# Mutating a minibinder against L-rhamnose mutarotase

The target is L-rhamnose mutarotase from Verminephrobacter eiseniae.

Target sequence: MSTEKVAFRMFLIPGCAAEYQRRHAAIWPELSALLRAAGVSDYSIYLDQEHHVLFATLRRSRAHGMDALPAHPVMRRWWAHMADIMRYGTDGTPIVEPLPCMFHMD

Starting binder sequence: HHHHHRTPEEQEEEEFNLVEYMKEIVAMLVSEGESLEDAMREAEEWAREVAESFGRSPEVLERAIRRARREIEEAAARQ

Structure prediction before any mutation:
Amino acid sequence: MSTEKVAFRMFLIPGCAAEYQRRHAAIWPELSALLRAAGVSDYSIYLDQEHHVLFATLRRSRAHGMDALPAHPVMRRWWAHMADIMRYGTDGTPIVEPLPCMFHMD
Amino acid sequence: HHHHHRTPEEQEEEEFNLVEYMKEIVAMLVSEGESLEDAMREAEEWAREVAESFGRSPEVLERAIRRARREIEEAAARQ
Repeated sequence: MSTEKVAFRMFLIPGCAAEYQRRHAAIWPELSALLRAAGVSDYSIYLDQEHHVLFATLRRSRAHGMDALPAHPVMRRWWAHMADIMRYGTDGTPIVEPLPCMFHMD
Repeated sequence: HHHHHRTPEEQEEEEFNLVEYMKEIVAMLVSEGESLEDAMREAEEWAREVAESFGRSPEVLERAIRRARREIEEAAARQ
């Protein structure tokens, strides 16, 4: 099955690293399932502690459903759940900046 | 809004992803105390909603439901 690797960054509110990690350790099963249904796999989030930047990488299938996630009730509830510890845009979703792939080796 | 037309390979990916979705939902509901039969019915309802949200065809969804039901029932029979 063909997948593409995607990277992006998000922004953590200073002081919230432990809480961010704790909430993801308790990720809702329905959110995890939704991401899988959207074709997402191998999803990792790394923290630059000095600058409070979260770096995410994931794989997604060619027919992925990620563009539909912002409208899905489970995704919106998760984003509301996380809103007190992350920087958000005016549309009520996290600020997300895509990162181009500069190198890949299997 | 512009959509990429789905190839047979892409439809197979969509089906697989829906099957895995239903398995995870059933596992969650059973762990919360629902019977396997009730969990399967509910997971199918959730899958219909997800398939609609992601623009999956009815044919892909119905294949996914049949496959997920078969695989879940087979796994339960081994336990």

All structures and binding effects here are computed, not measured, and may be mistaken.

## Design 1

Computed against the starting binder, our first baseline, p.Tyr21Phe/p.Met28His/p.Phe54Asp is strongly negative for binding. In the baseline, binder Phe54 on helix 2 nestles among target Leu34, Ala37, Ala38, Gly65, Ala68 and Leu69. On binder helix 1, Tyr21 covers target Ala33, Leu34 and Ala37, while Met28 meets target Pro29. The mutant cannot be placed reliably. Burying aspartate in a nonpolar patch is probably costly, although any of the three mutations may contribute.

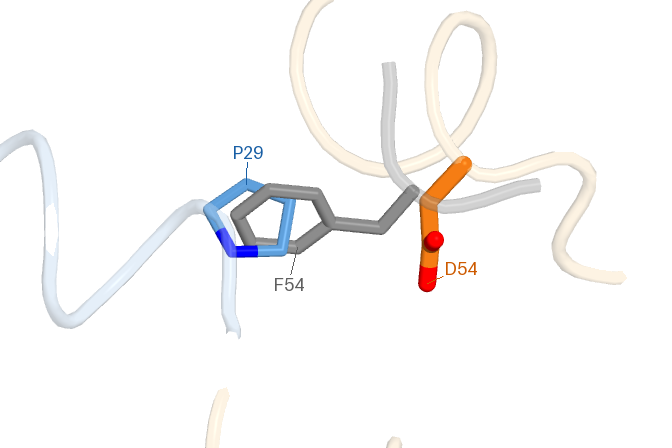
The p.Phe54Asp site with the binders superposed, showing the old side chain in gray, the new in orange and target Pro29 in blue. Here and below, any dashes link polar atoms that lie close in one sampled model; the text counts only contacts that most of the models share.

## Design 2

In the p.Arg6His/p.Glu14Leu/p.Glu24Ile/p.Glu73Arg variant, predicted binding is weaker than in the baseline. Binder Glu24 hydrogen-bonds to target Ser32 and the Ala33 backbone and forms a salt bridge with Arg36. Isoleucine can do neither, and lies against target Pro29, Glu30 and Ala33. The binder shifts: its positions 6 and 14 loosen from target Ala63, and its Asn17 and Tyr21 leave target Ala37. Binder position 73 stays outside the interface.

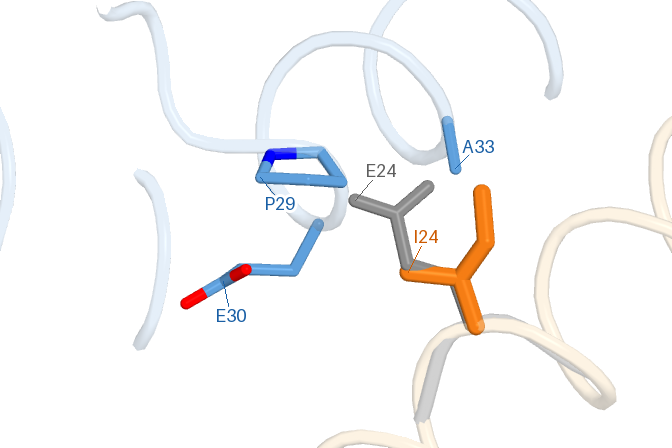
The p.Glu24Ile site, binders superposed, with target Pro29, Glu30 and Ala33.

## Design 3

In terms of binding, p.Gln11Glu/p.Val30Glu/p.Glu37Pro/p.Arg41Glu is predicted to make the binder inferior to the baseline. None of these positions holds a steady target contact before or after, so contacts do not explain the loss. Proline may disturb helix 2, or the added negative charge may be unfavorable.

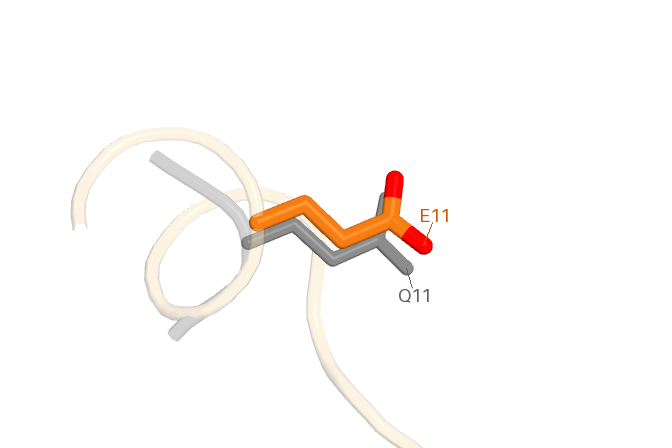
The p.Gln11Glu site, with no target residue near enough to draw.

## Design 4

As for p.Glu10Trp/p.Phe16Ile/p.Asn17Met/p.Ile25Gln, the modelled binder ends up binding far worse, with no dependable placement. Along baseline helix 1, Glu10 forms a salt bridge with target Arg62, while Phe16, Asn17 and Ile25 touch target Met1, Ala37 and Ala33, respectively. Removing the charge pair while putting a polar amide against alanine plausibly unsettles this face.

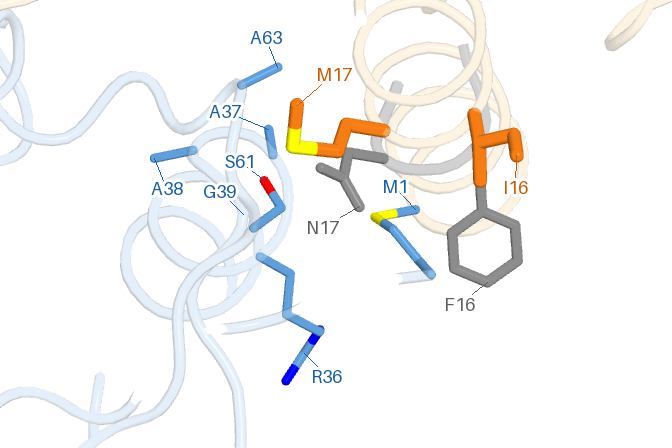
The p.Asn17Met and p.Phe16Ile sites, with target residues including Met1, Arg36 and Ala37.

## Design 5

As a result of p.Phe16Asp/p.Glu42Leu/p.Ser53Phe/p.Ile65Lys, predicted affinity increases, and this design becomes the baseline. Binder Ser53 only grazes target Ala68 and His72, whereas Phe53 rests against both and against Ala71. The ring extends the nonpolar surface beside binder Phe54, a likely but unisolated source of the gain, even though binder Glu49 loses its hydrogen bond to target His72. Binder Asp16 keeps the contact with target Met1, and positions 42 and 65 remain outside the interface.

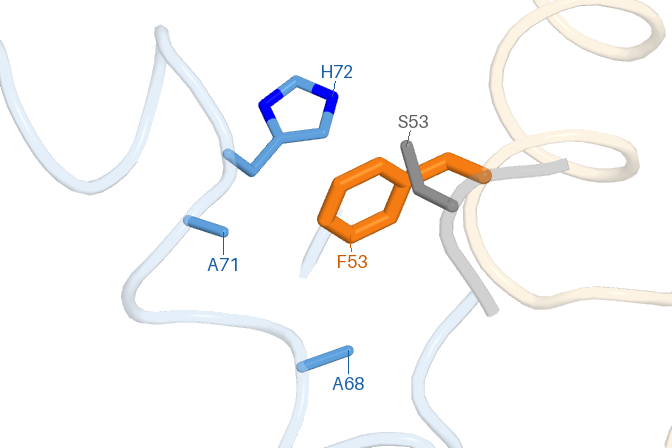
The p.Ser53Phe site with target Ala68, Ala71 and His72.

## Design 6

Compared with the baseline, the binder carrying p.Arg6His/p.Tyr21Phe/p.Phe53Asp/p.Phe54Tyr shows a large loss of predicted affinity. Its position on the target is uncertain. Binder Asp53 replaces the ring that covers target Ala68, Ala71 and His72, and Tyr54 would bring a hydroxyl toward target Leu34 and Leu69. Both may add polarity where it is poorly tolerated.

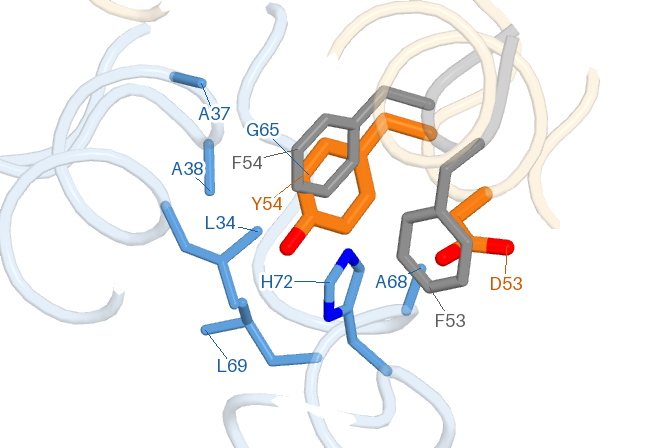
The p.Phe54Tyr and p.Phe53Asp sites, with target residues including Leu34, Ala68, Leu69 and His72.

## Design 7

Computed against the baseline, p.Glu24Trp/p.Met28Leu/p.Phe53Leu is strongly negative for binding, and no convincing complex emerges. Binder Trp24 cannot keep the salt bridge to target Arg36 and may be too bulky. The leucines preserve nonpolar character, but perhaps not the shapes that suit target Pro29 and the surface around Ala68.

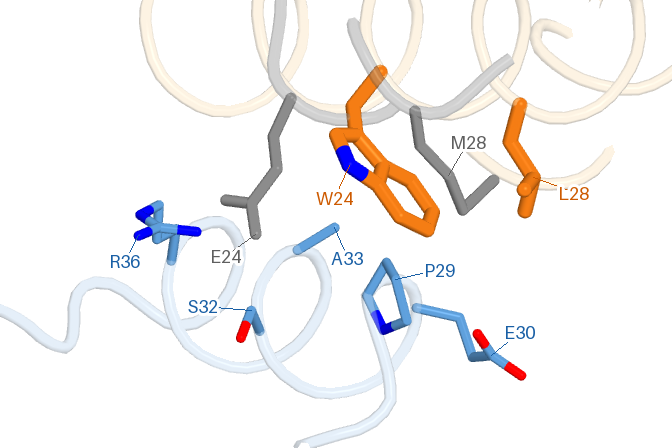
The p.Glu24Trp and p.Met28Leu sites with target Pro29, Glu30, Ser32, Ala33 and Arg36.

## Design 8

In the p.Asn17Ile/p.Glu24Thr/p.Met28Ala variant, modelled binding is much weaker than in the baseline, and the arrangement is unresolved. Binder Thr24 and Ala28 may be too short to reach target Arg36 and Pro29 as their predecessors do. Binder Ile17 also substitutes a branched hydrocarbon for the amide beside target Ala37.

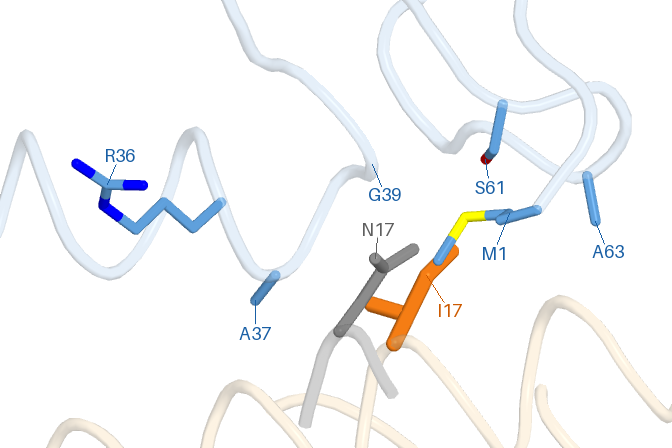
The p.Asn17Ile site, with target residues including Arg36, Ala37 and Gly39.

## Design 9

In terms of binding, p.Glu13Trp/p.Glu24Leu/p.Trp46His/p.Phe53Asn is expected to leave the binder roughly on par with the baseline, which is retained. The binder, however, docks differently. Its Glu13 normally touches target Met1 and Ser61 and hydrogen-bonds to the Arg62 backbone, whereas Trp13 meets target Phe11 and Arg87. Binder Leu24 finds target Ala80, and binder positions 46 and 53 disengage. The tie therefore says little about what the original site tolerates.

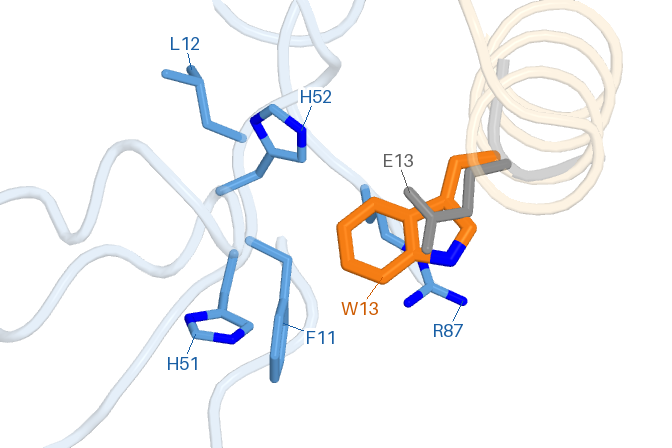
The p.Glu13Trp site, binders superposed, with target residues including Phe11 and Arg87.

## Design 10

As for p.Arg6Leu/p.Glu14Ile/p.Met22Gln, the binder ends up binding better in the prediction and becomes the baseline. Binder Ile14 lies against target Ala63, as Glu14 does, and a hydrocarbon may suit that methyl group better than a carboxylate. Binder Leu6 only brushes Ala63, and position 22 has no lasting target contact. The credit cannot be divided among the three.

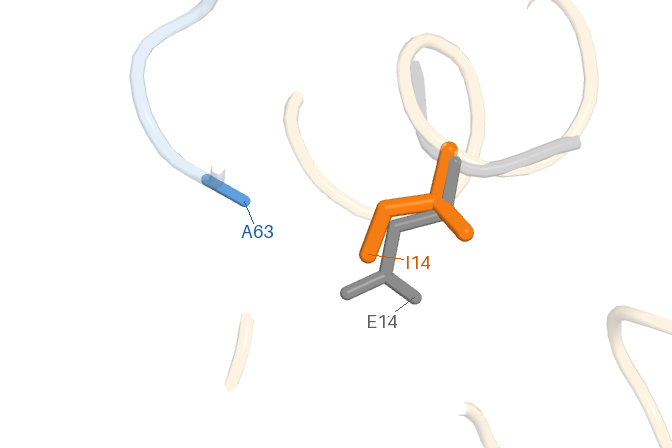
The p.Glu14Ile site with target Ala63.

## Design 11

As a result of p.His1Asn/p.Glu12Ala/p.Ser35Gly, computed affinity decreases. None of the original residues steadily contacts the target, and of their replacements only Ala12 grazes it, at Met1. Binder Glu9 and Glu13 even gain hydrogen bonds to the backbone of target Ser2, so the contacts leave this loss unexplained.

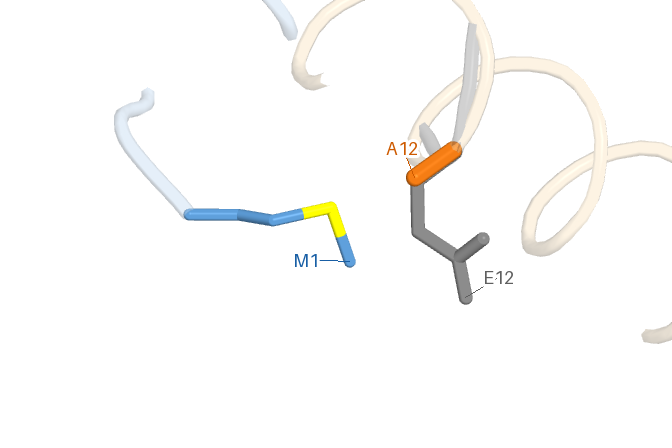
The p.Glu12Ala site with target Met1.

## Design 12

Compared with the baseline, the binder carrying p.Glu12Ala/p.Glu24Met/p.Glu34Met shows a gain in predicted affinity, and all three mutations carry forward. Binder Met24 gives up glutamate's hydrogen bonds and salt bridge but lies along target Ser32, Ala33 and Arg36, while binder Asn17 gains a hydrogen bond to that arginine. Flexible, unbranched methionine may follow this surface well. Binder Met34 sits in a loop off the interface, and Ala12, which again grazes target Met1, also appears in the unfavorable design 11. Position 24 is thus the likeliest contributor.

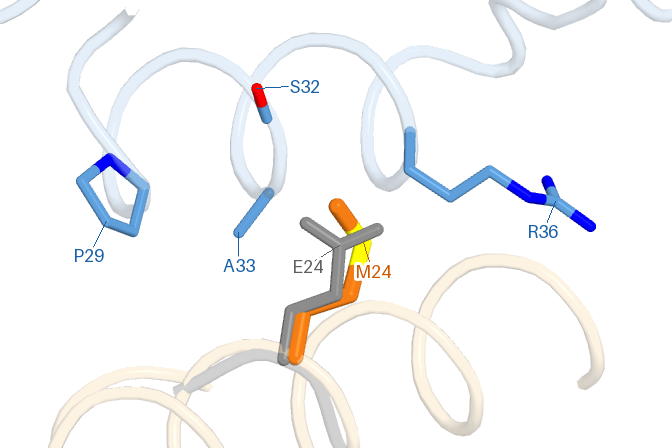
The p.Glu24Met site with target Pro29, Ser32, Ala33 and Arg36.

## Design 13

Computed against the baseline, p.Asp16Met/p.Glu20Gln/p.Tyr21Phe/p.Phe53Asn is strongly negative for binding, leaving no trustworthy placement. The binder loses the charge of Glu20 beside target Arg36, the hydroxyl of its Tyr21 and the ring facing target Ala68, Ala71 and His72. Any of these losses could matter.

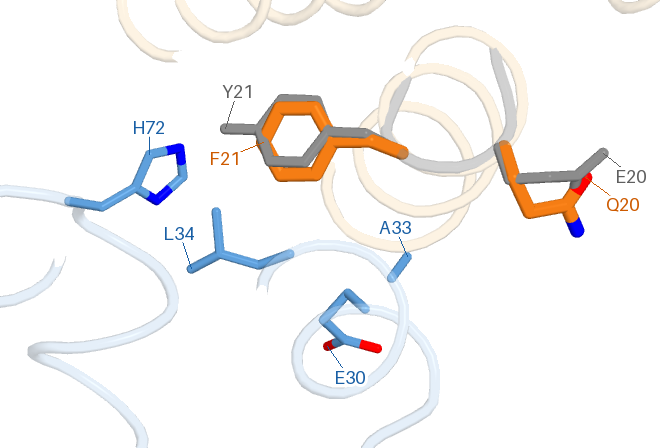
The p.Tyr21Phe and p.Glu20Gln sites, binders superposed, with target Glu30, Ala33, Leu34 and His72.

## Design 14

In the p.Ile14Asn/p.Asp16Ala/p.Met24Glu/p.Met40Ile variant, predicted binding is weaker than in the baseline. Binder Glu24 recovers its hydrogen bonds and salt bridge, but target Arg36 loses its contacts with binder Asn17 and Glu20. Binder Asn14 scarcely reaches target Ala63, Ala16 releases target Met1, and position 40 remains off the interface. Restoring a salt bridge does not ensure a net gain.

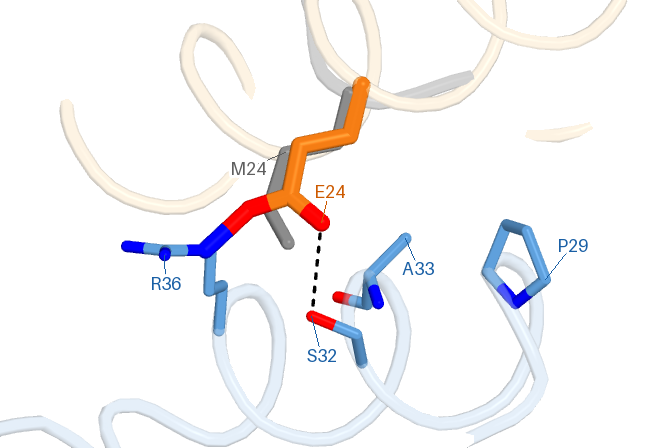
The p.Met24Glu site with target Pro29, Ser32, Ala33 and Arg36.

## Design 15

In terms of binding, p.Glu13Thr/p.Asn17Ile/p.Met28Ile is predicted to make the binder far inferior to the baseline, with no reliable docking. Binder Ile17 cannot reproduce asparagine's side-chain hydrogen bonding near target Arg36, and Thr13 may fall short of the target Arg62 backbone. All three replacements are beta-branched, which could also weaken helix 1.

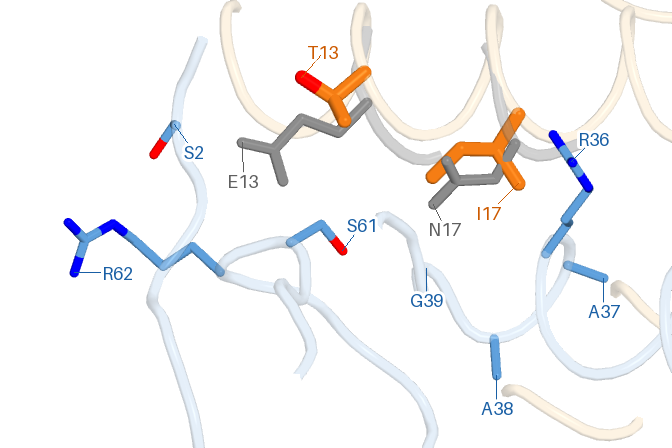
The p.Asn17Ile and p.Glu13Thr sites, with target residues including Arg36, Ala37, Ser61 and Arg62.

## Design 16

As for p.Tyr21Phe/p.Phe53Glu/p.Arg56Trp, the modelled binder ends up binding far worse, and its orientation is unclear. In the baseline, binder loop residue Arg56 hydrogen-bonds to the backbone of target Ala63. Tryptophan probably cannot match that geometry, while Glu53 would present a charge to target Ala68 and Ala71.

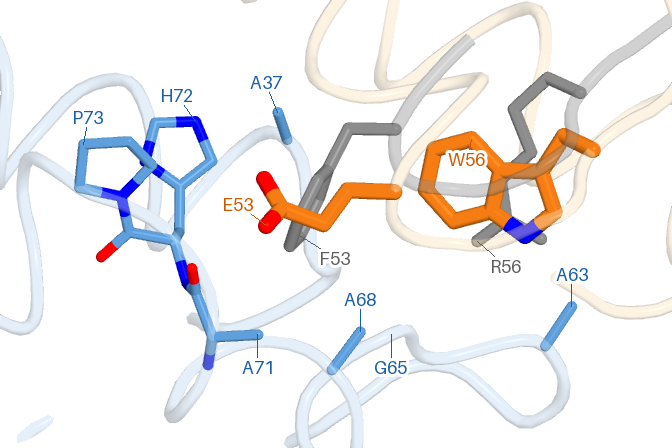
The p.Phe53Glu and p.Arg56Trp sites, with target residues including Ala63, Ala68, Ala71 and His72.

## Design 17

As a result of p.Val50Tyr/p.Phe53Ile/p.Phe54Thr, predicted affinity decreases sharply, and the complex is poorly defined. Both phenylalanines on binder helix 2 give way to smaller, branched residues that presumably cover less of the target. Binder Val50 only skims target Leu34 and Ala37, and tyrosine there does not compensate.

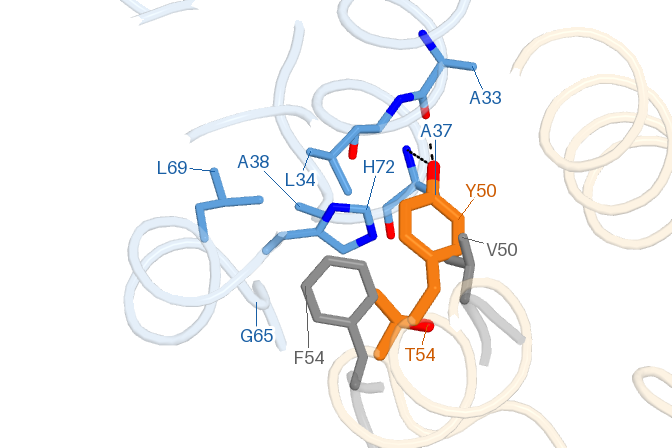
The p.Phe54Thr and p.Val50Tyr sites, with target residues including Leu34, Ala37 and Leu69.

## Design 18

Compared with the baseline, the binder carrying p.Glu13Asp/p.Ile14Pro/p.Asp16Ala/p.Phe54Met shows a large loss of computed affinity and cannot be placed with confidence. Proline probably distorts helix 1 opposite target Ala63, and Asp13 has less reach toward target Arg62. Methionine may fill the site of binder Phe54 poorly, but the accompanying mutations obscure its effect.

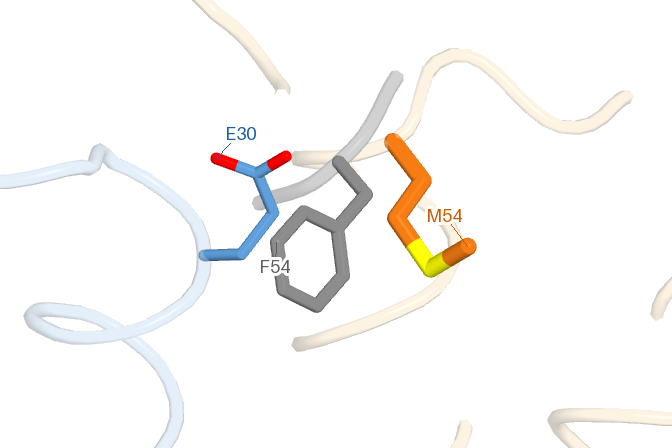
The p.Phe54Met site, binders superposed, with target Glu30.

## What the predictions favor

Design 12, which includes the mutations of designs 5 and 10, is the best overall. It is predicted to bind far better than the starting binder, through a confidently modelled interface.

Final binder sequence: HHHHHLTPEEQAEIEDNLVEYQKMIVAMLVSEGMSLEDAMRLAEEWAREVAEFFGRSPEVLERAKRRARREIEEAAARQ

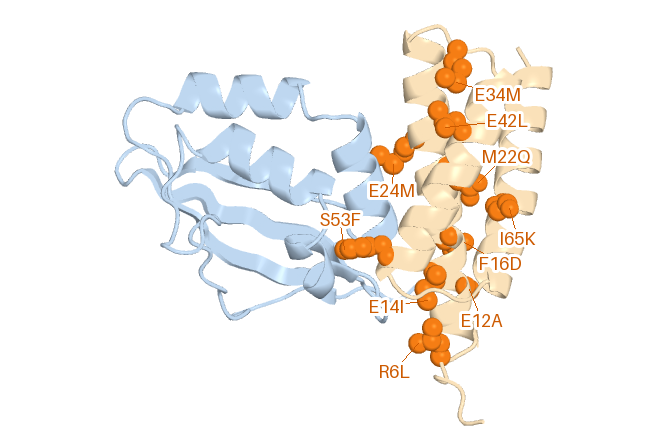
The final complex, with the target pale blue, the binder pale orange and side chains that differ from the start as orange spheres.

The predictions favor adjacent phenylalanines on binder helix 2: Phe54 in the nonpolar patch around target Leu34, Ala37 and Leu69, and Phe53 over target Ala68, Ala71 and His72. On helix 1, they favor Tyr21 and Ile25 against target Ala33, flexible Met24 and Met28 along the target helix from Pro29 to Arg36, and nonpolar Ile14 at target Ala63.

Polar residues complete the interface. Binder Asn17 and Glu20 engage target Arg36, binder Glu13 and Arg56 hydrogen-bond to the target backbone at Arg62 and Ala63, and binder Glu10 and Asp16 touch target Arg62 and Met1.

Every design that replaces binder Asn17, Tyr21, Met28 or Phe54 fares far worse, although none of these mutations is tested alone. The predictions therefore favor keeping those residues and avoiding smaller or charged side chains at positions 53 and 54, branched or bulky ones at position 24, and proline within the helices.